Nanobody mutations against a bacterial thioredoxin family protein

Target, a bacterial thioredoxin family protein: MQQDQATPIVNNQNQAEPSKQAGEYLAFSEQAFNSSTNQRILFFHAPWCPQCRDLDKDISANTVPAGVTIFKTDFDSSQDLKKKYGVTQQTTVVLVDSNGNLVKKFVAYDSPTLKSVVTNLL

Starting nanobody binder, numbered sequentially rather than by an antibody scheme: QVQLQESGGGLVQAGGSLRLSCAASGSTSNIEYMGWYRQAPGKQREFVAISYEGKGHYAGSVKGRFTISRDNAKNTVYLQMNSLEPEDTAVYYCNVYAGDREYWGQGTQVTVSA

In silico complex, binder last:
Amino acid sequence: MQQDQATPIVNNQNQAEPSKQAGEYLAFSEQAFNSSTNQRILFFHAPWCPQCRDLDKDISANTVPAGVTIFKTDFDSSQDLKKKYGVTQQTTVVLVDSNGNLVKKFVAYDSPTLKSVVTNLL
Amino acid sequence: QVQLQESGGGLVQAGGSLRLSCAASGSTSNIEYMGWYRQAPGKQREFVAISYEGKGHYAGSVKGRFTISRDNAKNTVYLQMNSLEPEDTAVYYCNVYAGDREYWGQGTQVTVSA
């Protein structure tokens, strides 16, 4: 059965041998982000934005693909990350490589579903 | 069902100020937020400022220079733009979310000359 520990932010290195970890939906923290071995997506979420709340609900109600971690990242307070990845709108999702460099960006505002995020970033 | 009337755009020299207004009329019960986005030629539309639950939220590029305010009795949102820079040149769009629907104004041009 799946060992998904989606709520805790600590990356558990006790796993025995899976070649691919469960999908996760976590609050952004530098510790969790930097220690993750999954493909990493940042979701820039603003609590005042209904479309952000819709995407948050849809991710929470569905299964994030194995090998992927989505980090719920606060749009209002994440100035350095927004600058680094060129994020100018809420409900933007960003895929990064293993070094944390931008791979692809998608503004999910008009289609705020996990399916659209997966289709457009992965 | 909501109509938006924008005003206050124009031409101003760098360092100057402008005040934008957007009045919402029609079915204006349940306005959740009111605010502003902008789009410069050849660029994506970008968030500028939103008034939500009595609090202003701002893009980093305008924080400290722009102030959003809202007169709930008139269903009108204002954007006070101070210390304008040429990079602020764009069409500014009023954006209102009310009754589970999103509304956009026609836009007003702001041009900041060097």

Every verdict on binding comes from assessing a predicted interface, so structures and outcomes alike are computed, not measured.

1. Q: What happens when the starting binder takes two CDR2 mutations, Tyr52 to Leu and His57 to Ala?
A: The pair is predicted to be deleterious, so the starting design remains the current lead. Both original rings rest against target Trp48, and His57 also touches and hydrogen-bonds to target Asp76. The mutant cannot be placed reliably, plausibly because Leu and Ala offer neither a ring nor a side-chain hydrogen bond.

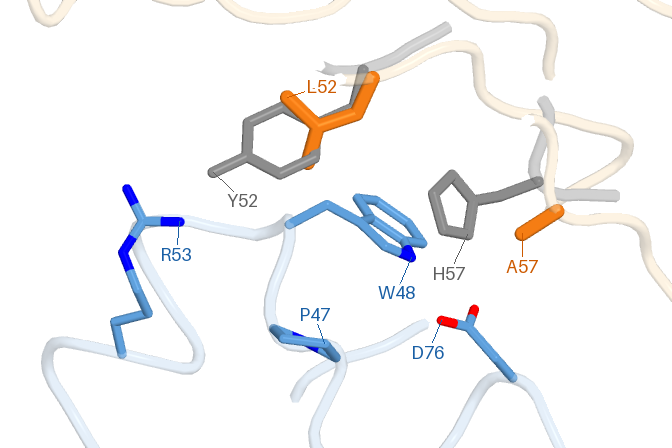
His57 to Ala and Tyr52 to Leu, with old side chains gray, new ones orange, and target Pro47, Trp48, Arg53 and Asp76 blue. These views use one predicted model apiece and draw its polar contacts as dashes; some don't hold up in repeat predictions, and the text doesn't count them.

2. Q: How does the binder fare with Tyr33 to Gly and Tyr52 to Lys?
A: It comes out behind in the prediction. In the current lead, Tyr33 of CDR1 lies against target Pro50, and Tyr52 against target Trp48. Removing both rings may leave too little to cover those residues, although the mutant's position is too uncertain to tell.

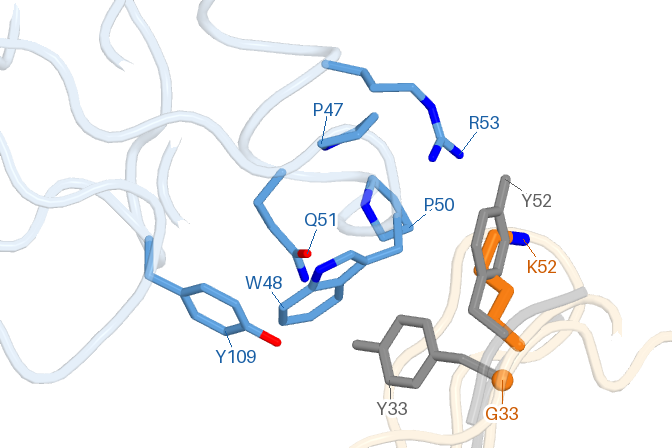
Tyr52 to Lys and Tyr33 to Gly, overlaid on the earlier pose, near target Trp48, Pro50 and Arg53.

3. Q: What is the effect of changing binder Glu32 to Leu and Tyr97 to Phe?
A: The predicted effect is deleterious. Glu32 in CDR1 forms a salt bridge with target Arg53, and Tyr97 in CDR3 leans on target Pro50. The mutations remove a charge and a hydroxyl, and no dependable arrangement emerges to show which loss matters.

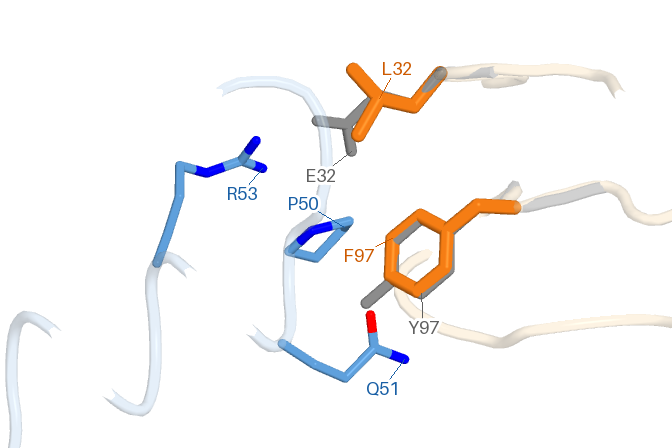
Tyr97 to Phe and Glu32 to Leu, set on the earlier pose, beside target Pro50, Gln51 and Arg53.

4. Q: Suppose the binder combines Tyr33 to Gly, Gly56 to Thr, Tyr97 to His and Gly99 to Asn. What follows?
A: This mutant comes out far ahead in the prediction and becomes the current lead, carrying all four mutations forward. His97 keeps the contact with target Pro50, Gly33 gives it up, and positions 56 and 99 have no lasting contact before or after. Elsewhere, binder Phe47 gains packing against target Gln89, binder Tyr52 a hydrogen bond to target Arg53, and binder Glu102 one to target Gln51, while binder Glu32 loses its salt bridge. Shrinking two bulky tyrosines may let the surfaces settle together differently, but no single mutation can take the credit.

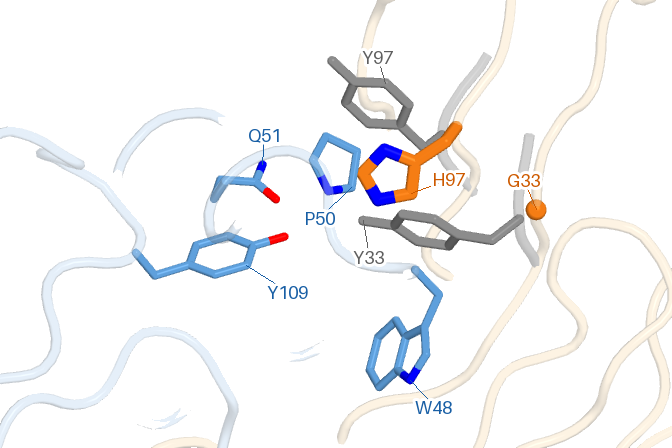
Tyr97 to His and Tyr33 to Gly, with target Trp48, Pro50, Gln51 and Tyr109.

5. Q: How do Ile50 to Thr and Tyr52 to Arg, both in the binder's CDR2, compare with the current lead?
A: Together they are predicted to be strongly deleterious. Both original residues press against target Trp48, and the mutant has no trustworthy placement. Arg52 would trade an aromatic ring for a positive charge near target Arg53, a likely source of repulsion.

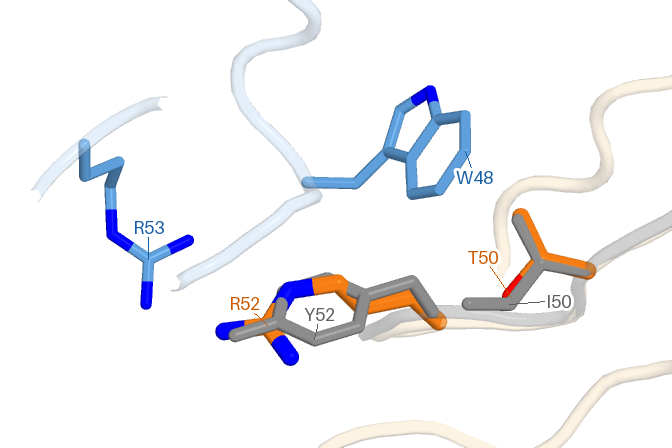
Tyr52 to Arg and Ile50 to Thr, superimposed on the earlier pose, by target Trp48 and Arg53.

6. Q: What comes of the binder mutations Ile50 to Val, Tyr52 to Thr, Asn95 to Gly and Glu102 to Asp?
A: The prediction puts this mutant far behind. In the current lead, positions 50 and 52 cover target Trp48, Asn95 grazes target Tyr109, and Glu102 hydrogen-bonds to target Gln51 and Tyr109. Every replacement is smaller, so several contacts may fall out of reach at once, though the modelled complex is too doubtful to confirm this.

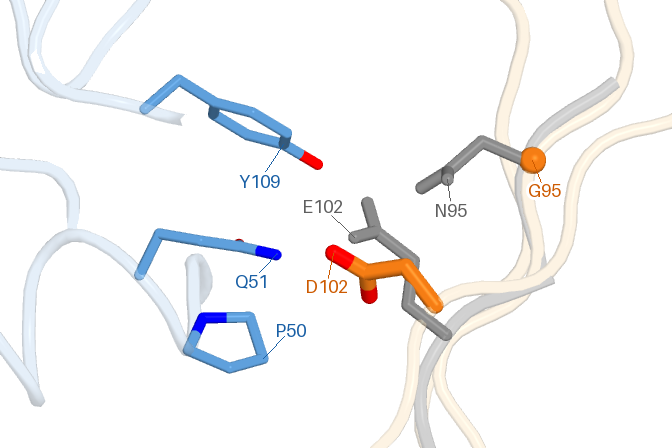
Glu102 to Asp and Asn95 to Gly, laid over the earlier pose, with target Pro50, Gln51 and Tyr109.

7. Q: Where does the binder stand after Ile50 to Arg and Tyr52 to Leu?
A: It falls far behind in the prediction, with no well-defined fit. Leu52 cannot reproduce the tyrosine's hydrogen bond to target Arg53, and Arg50 brings a long, charged side chain to where isoleucine meets target Trp48. Either change could be responsible.

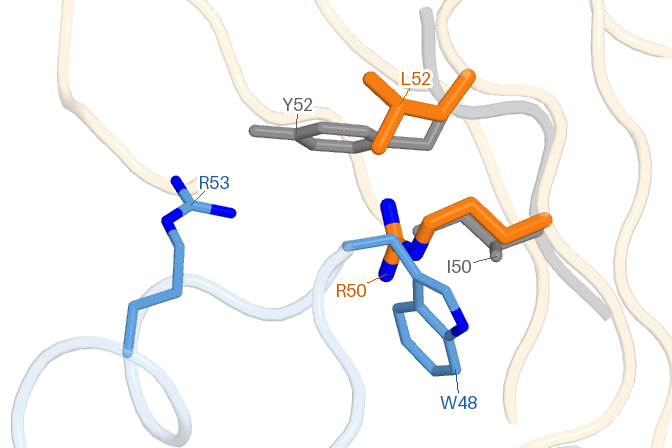
Tyr52 to Leu and Ile50 to Arg, next to target Trp48 and Arg53.

8. Q: What do Asn95 to Ser and Glu102 to Asp do in the binder's CDR3?
A: They are predicted to be about neutral and are not carried forward. The binder sits differently, and Ser95 loses the asparagine's faint contact with target Tyr109. Asp102 leaves target Gln51 and Tyr109 to lie against target Pro50 and form a salt bridge with target Arg53, but it also approaches the like charge of target Asp54. The gains and losses may roughly cancel.

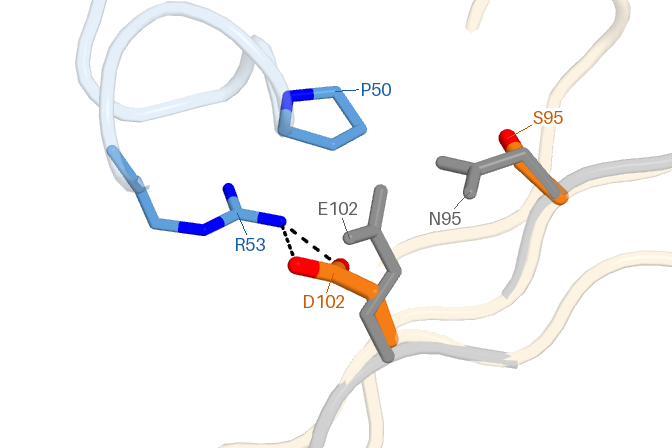
Glu102 to Asp and Asn95 to Ser, with the old binder overlaid on the new pose, near target Pro50 and Arg53.

9. Q: How does a binder with Tyr52 to Glu, His57 to Trp, Asn95 to Tyr and His97 to Thr perform?
A: The combination is strongly deleterious in the prediction. It replaces the rings at 52 and 57 that meet target Trp48, removes the ring on target Pro50, and adds bulk near target Tyr109. With so much altered and no credible geometry, the cause cannot be narrowed down.

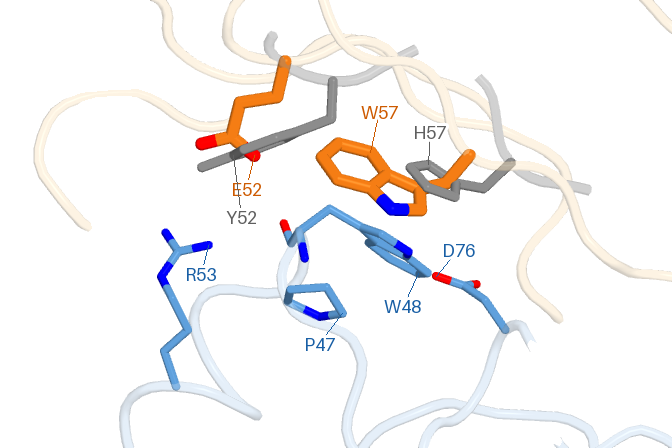
His57 to Trp and Tyr52 to Glu, among target Pro47, Trp48, Arg53 and Asp76.

10. Q: What results from pairing Ile50 to Val with Tyr52 to Arg in the binder?
A: This mutant comes out far behind in the prediction, and its position on the target is unresolved. Valine keeps much of isoleucine's character beside target Trp48. Suspicion therefore falls on Arg52, shared with mutant 5, which replaces a hydrogen-bond partner of target Arg53 with a like charge.

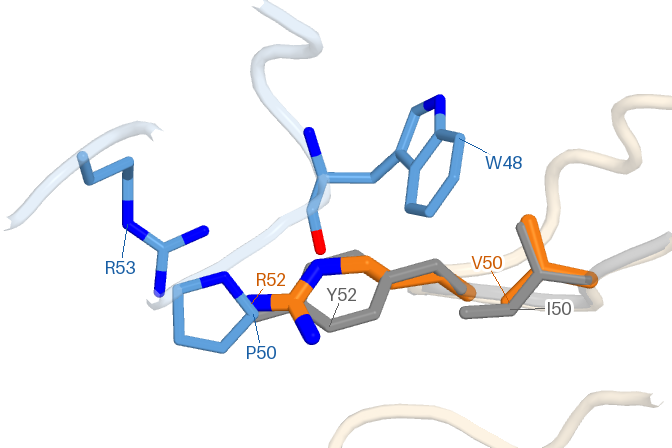
Tyr52 to Arg and Ile50 to Val, placed on the earlier pose, with target Trp48, Pro50 and Arg53.

11. Q: What if the binder carries Tyr52 to Ser, His57 to Asn, Asn95 to Ile and Glu102 to Gln?
A: A strongly deleterious effect is predicted. Two rings against target Trp48 give way to small polar groups, while both mutated residues near target Tyr109 change character. Lost aromatic packing is a reasonable guess, but the mutant's contacts cannot be read reliably.

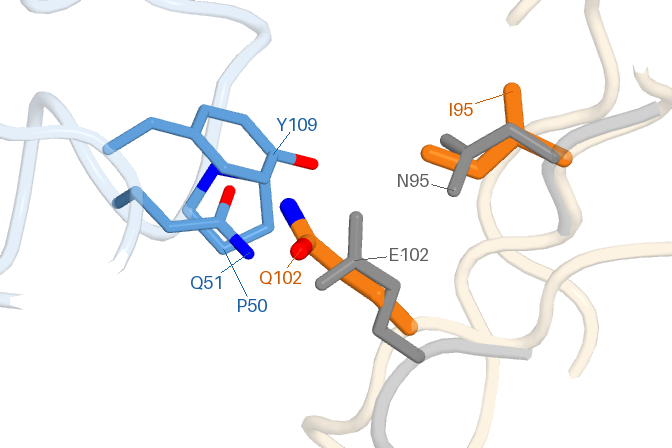
Glu102 to Gln and Asn95 to Ile, overlaid on the earlier pose, beside target Pro50, Gln51 and Tyr109.

12. Q: How does the binder respond to Glu53 to Asp, His57 to Tyr, His97 to Phe and Glu102 to Tyr?
A: It lands far behind in the prediction, without a settled orientation. In the current lead, Glu53 has no persistent contact, His57 meets target Trp48 and Asp76, His97 meets target Pro50, and Glu102 bonds to target Gln51 and Tyr109. Larger rings at 97 and 102 might crowd the CDR3 side, but the result does not judge any one mutation.

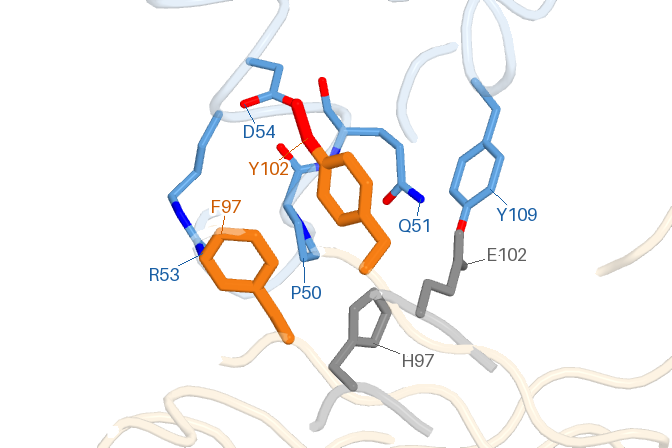
Glu102 to Tyr and His97 to Phe, with target Pro50, Gln51, Arg53, Asp54 and Tyr109.

13. Q: What is the outcome of binder Tyr52 to Asn with Asn95 to Glu?
A: The pair is predicted to be strongly deleterious. Asn52 hydrogen-bonds to the backbone of target Trp48, but the tyrosine's packing there and its bond to target Arg53 are gone. Glu95 turns a glancing contact with target Tyr109 into a hydrogen bond, while binder Glu102 loses both its bond and its packing with that residue. The new hydrogen bonds apparently do not repay what is lost.

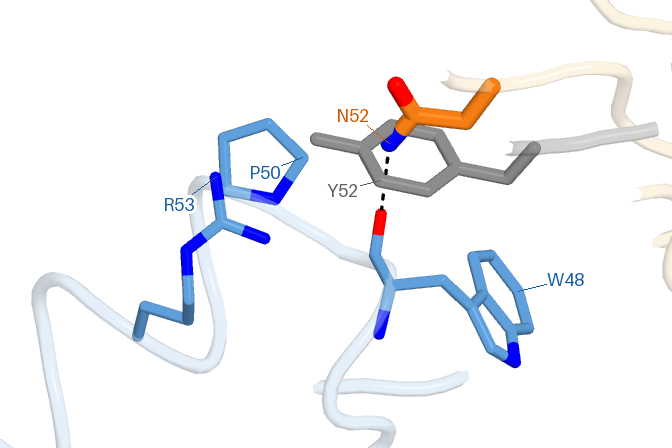
Tyr52 to Asn, near target Trp48, Pro50 and Arg53.

14. Q: How do His57 to Trp and Glu102 to Tyr affect the binder?
A: They leave it far behind in the prediction. The larger rings may disturb the hydrogen bonds from His57 to target Asp76 and from Glu102 to target Gln51 and Tyr109. That remains conjecture, since the mutant finds no convincing seat on the target.

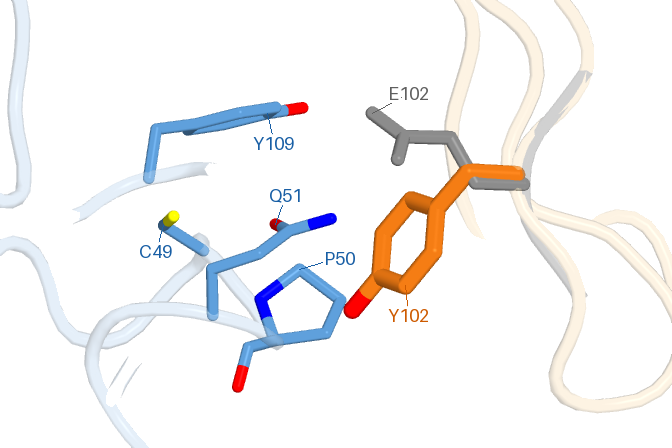
Glu102 to Tyr, set on the earlier pose, by target Cys49, Pro50, Gln51 and Tyr109.

15. Q: What happens with Ile50 to Met and Glu102 to Pro in the binder?
A: This pair is predicted to be beneficial, and the mutant becomes the current lead. Met50 lies against target Trp48, as isoleucine does. Pro102 gives up glutamate's hydrogen bonds to target Gln51 and Tyr109 but rests against both residues. A compact nonpolar ring may suit the surface of a tyrosine, although the contacts do not show which mutation supplies the gain.

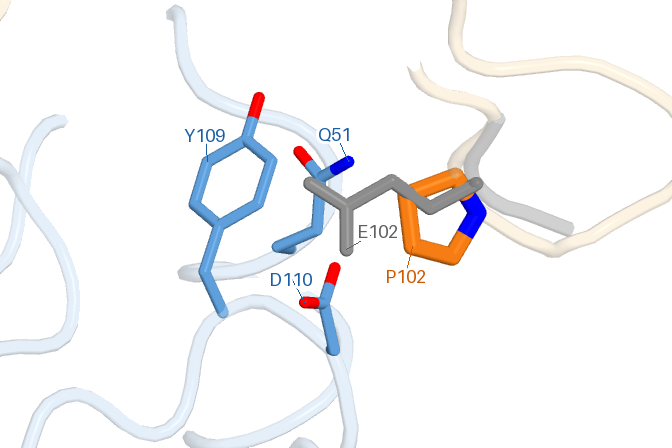
Glu102 to Pro, with the old binder laid over the new pose, beside target Gln51, Tyr109 and Asp110.

16. Q: Where do Met50 to Thr and His57 to Tyr leave the binder?
A: It comes out far ahead in the prediction, and both mutations join the current lead. Thr50 maintains contact with target Trp48. His57 by this stage touches only that tryptophan, whereas Tyr57 reaches target Asp76 as well. Binder Tyr37 also gains packing against target Gln90 and binder His97 a hydrogen bond to target Tyr109, while binder Pro102 parts from target Gln51. Perhaps the smaller residue at 50 makes room for the longer ring at 57. These mutations also appear separately in mutants 5 and 12, so their value seems to depend on what accompanies them.

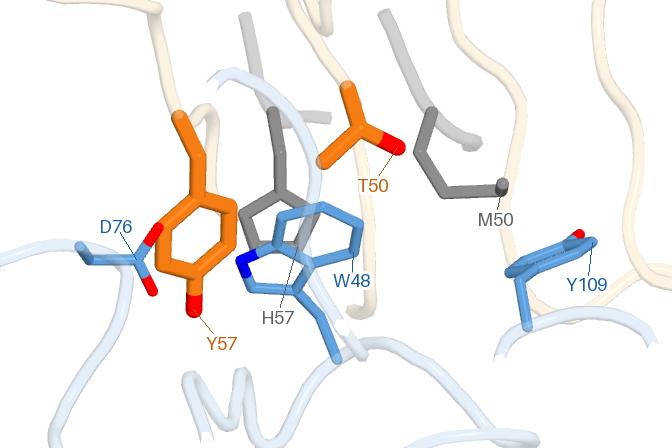
His57 to Tyr and Met50 to Thr, with target Trp48, Asp76 and Tyr109.

17. Q: What follows from changing binder Asn95 to Thr and Pro102 to Arg?
A: The predicted result is strongly deleterious. In the current lead, Asn95 hydrogen-bonds to target Tyr109 and Pro102 sits against it. Threonine may be too short for that bond, and flexible, charged arginine a poor substitute for proline, but the mutant's placement is too unsure to check.

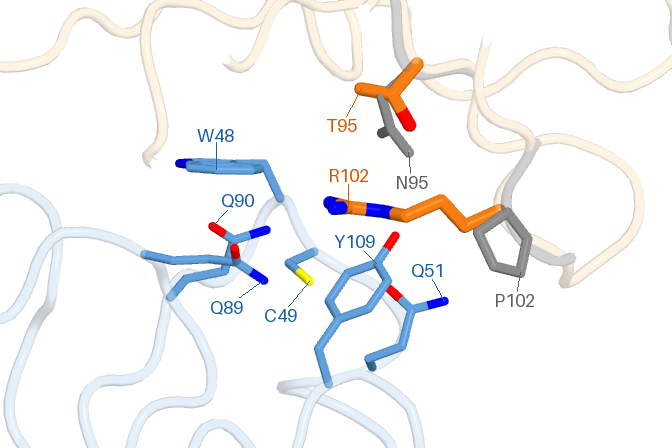
Pro102 to Arg and Asn95 to Thr, superimposed on the earlier pose, with target residues including Gln51, Gln90 and Tyr109.

18. Q: How does the binder fare with Thr56 to Gly and His97 to Tyr, which restore two starting residues?
A: It drops far behind the current lead in the prediction. Tyr97 touches target Pro50 and Gln51 but lacks histidine's hydrogen bonds to target Gln51 and Tyr109. Also lost are the packing of binder Tyr37 and Tyr57 against target Gln90 and Asp76, respectively, and a hydrogen bond from binder Gln44 to target Thr88. Histidine's small polar ring probably fits better here. Position 56 holds no stable contact either way, yet glycine could contribute by loosening CDR2.

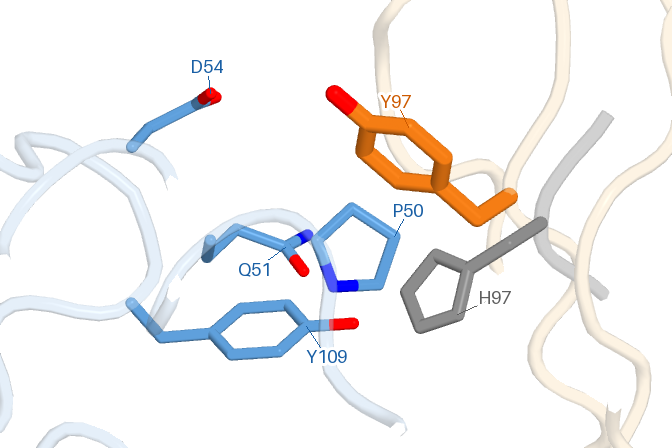
His97 to Tyr, next to target Pro50, Gln51, Asp54 and Tyr109.

The best design overall is mutant 16: QVQLQESGGGLVQAGGSLRLSCAASGSTSNIEGMGWYRQAPGKQREFVATSYEGKTYYAGSVKGRFTISRDNAKNTVYLQMNSLEPEDTAVYYCNVHANDRPYWGQGTQVTVSA

It comes out far ahead of the start in the prediction, with a confidently modelled interface. It carries Tyr33 to Gly, Ile50 to Thr, Gly56 to Thr, His57 to Tyr, Tyr97 to His, Gly99 to Asn and Glu102 to Pro.

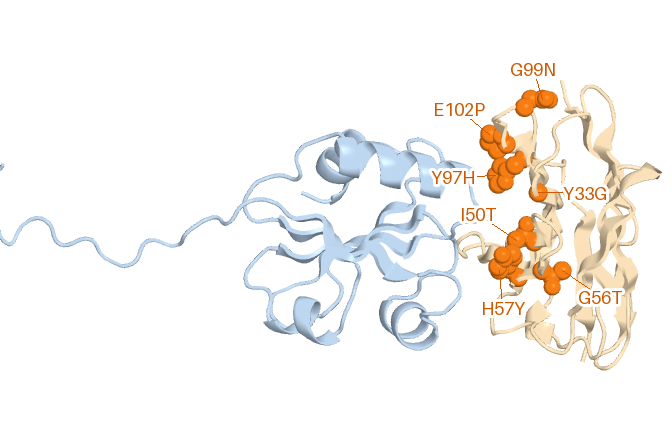
The whole final complex, with the target pale blue, the binder pale orange, and side chains that differ from the start as orange spheres.

The predictions favor a binder that surrounds target Trp48 with aromatic rings at 47, 52 and 57 and an uncharged residue at 50, best seen as Thr50 paired with Tyr57. Binder Tyr52 also hydrogen-bonds to target Arg53, which in the final design again forms a salt bridge with binder Glu32. The binder's unmutated framework residues Tyr37 and Gln44 through Phe47 hold the target loop around Thr88, Gln89 and Gln90, partly through backbone hydrogen bonds.

Around target Pro50, Gln51 and Tyr109, the predictions favor compact binder side chains: His97 for packing and hydrogen bonds, Asn95 for a hydrogen bond, and Pro102 for packing alongside Trp104. They argue against replacing binder Tyr52, putting Arg at 50 or Trp or a small residue at 57, and using Phe or Tyr at 97 or Tyr or Arg at 102, though each caution rests on mutants with more than one change.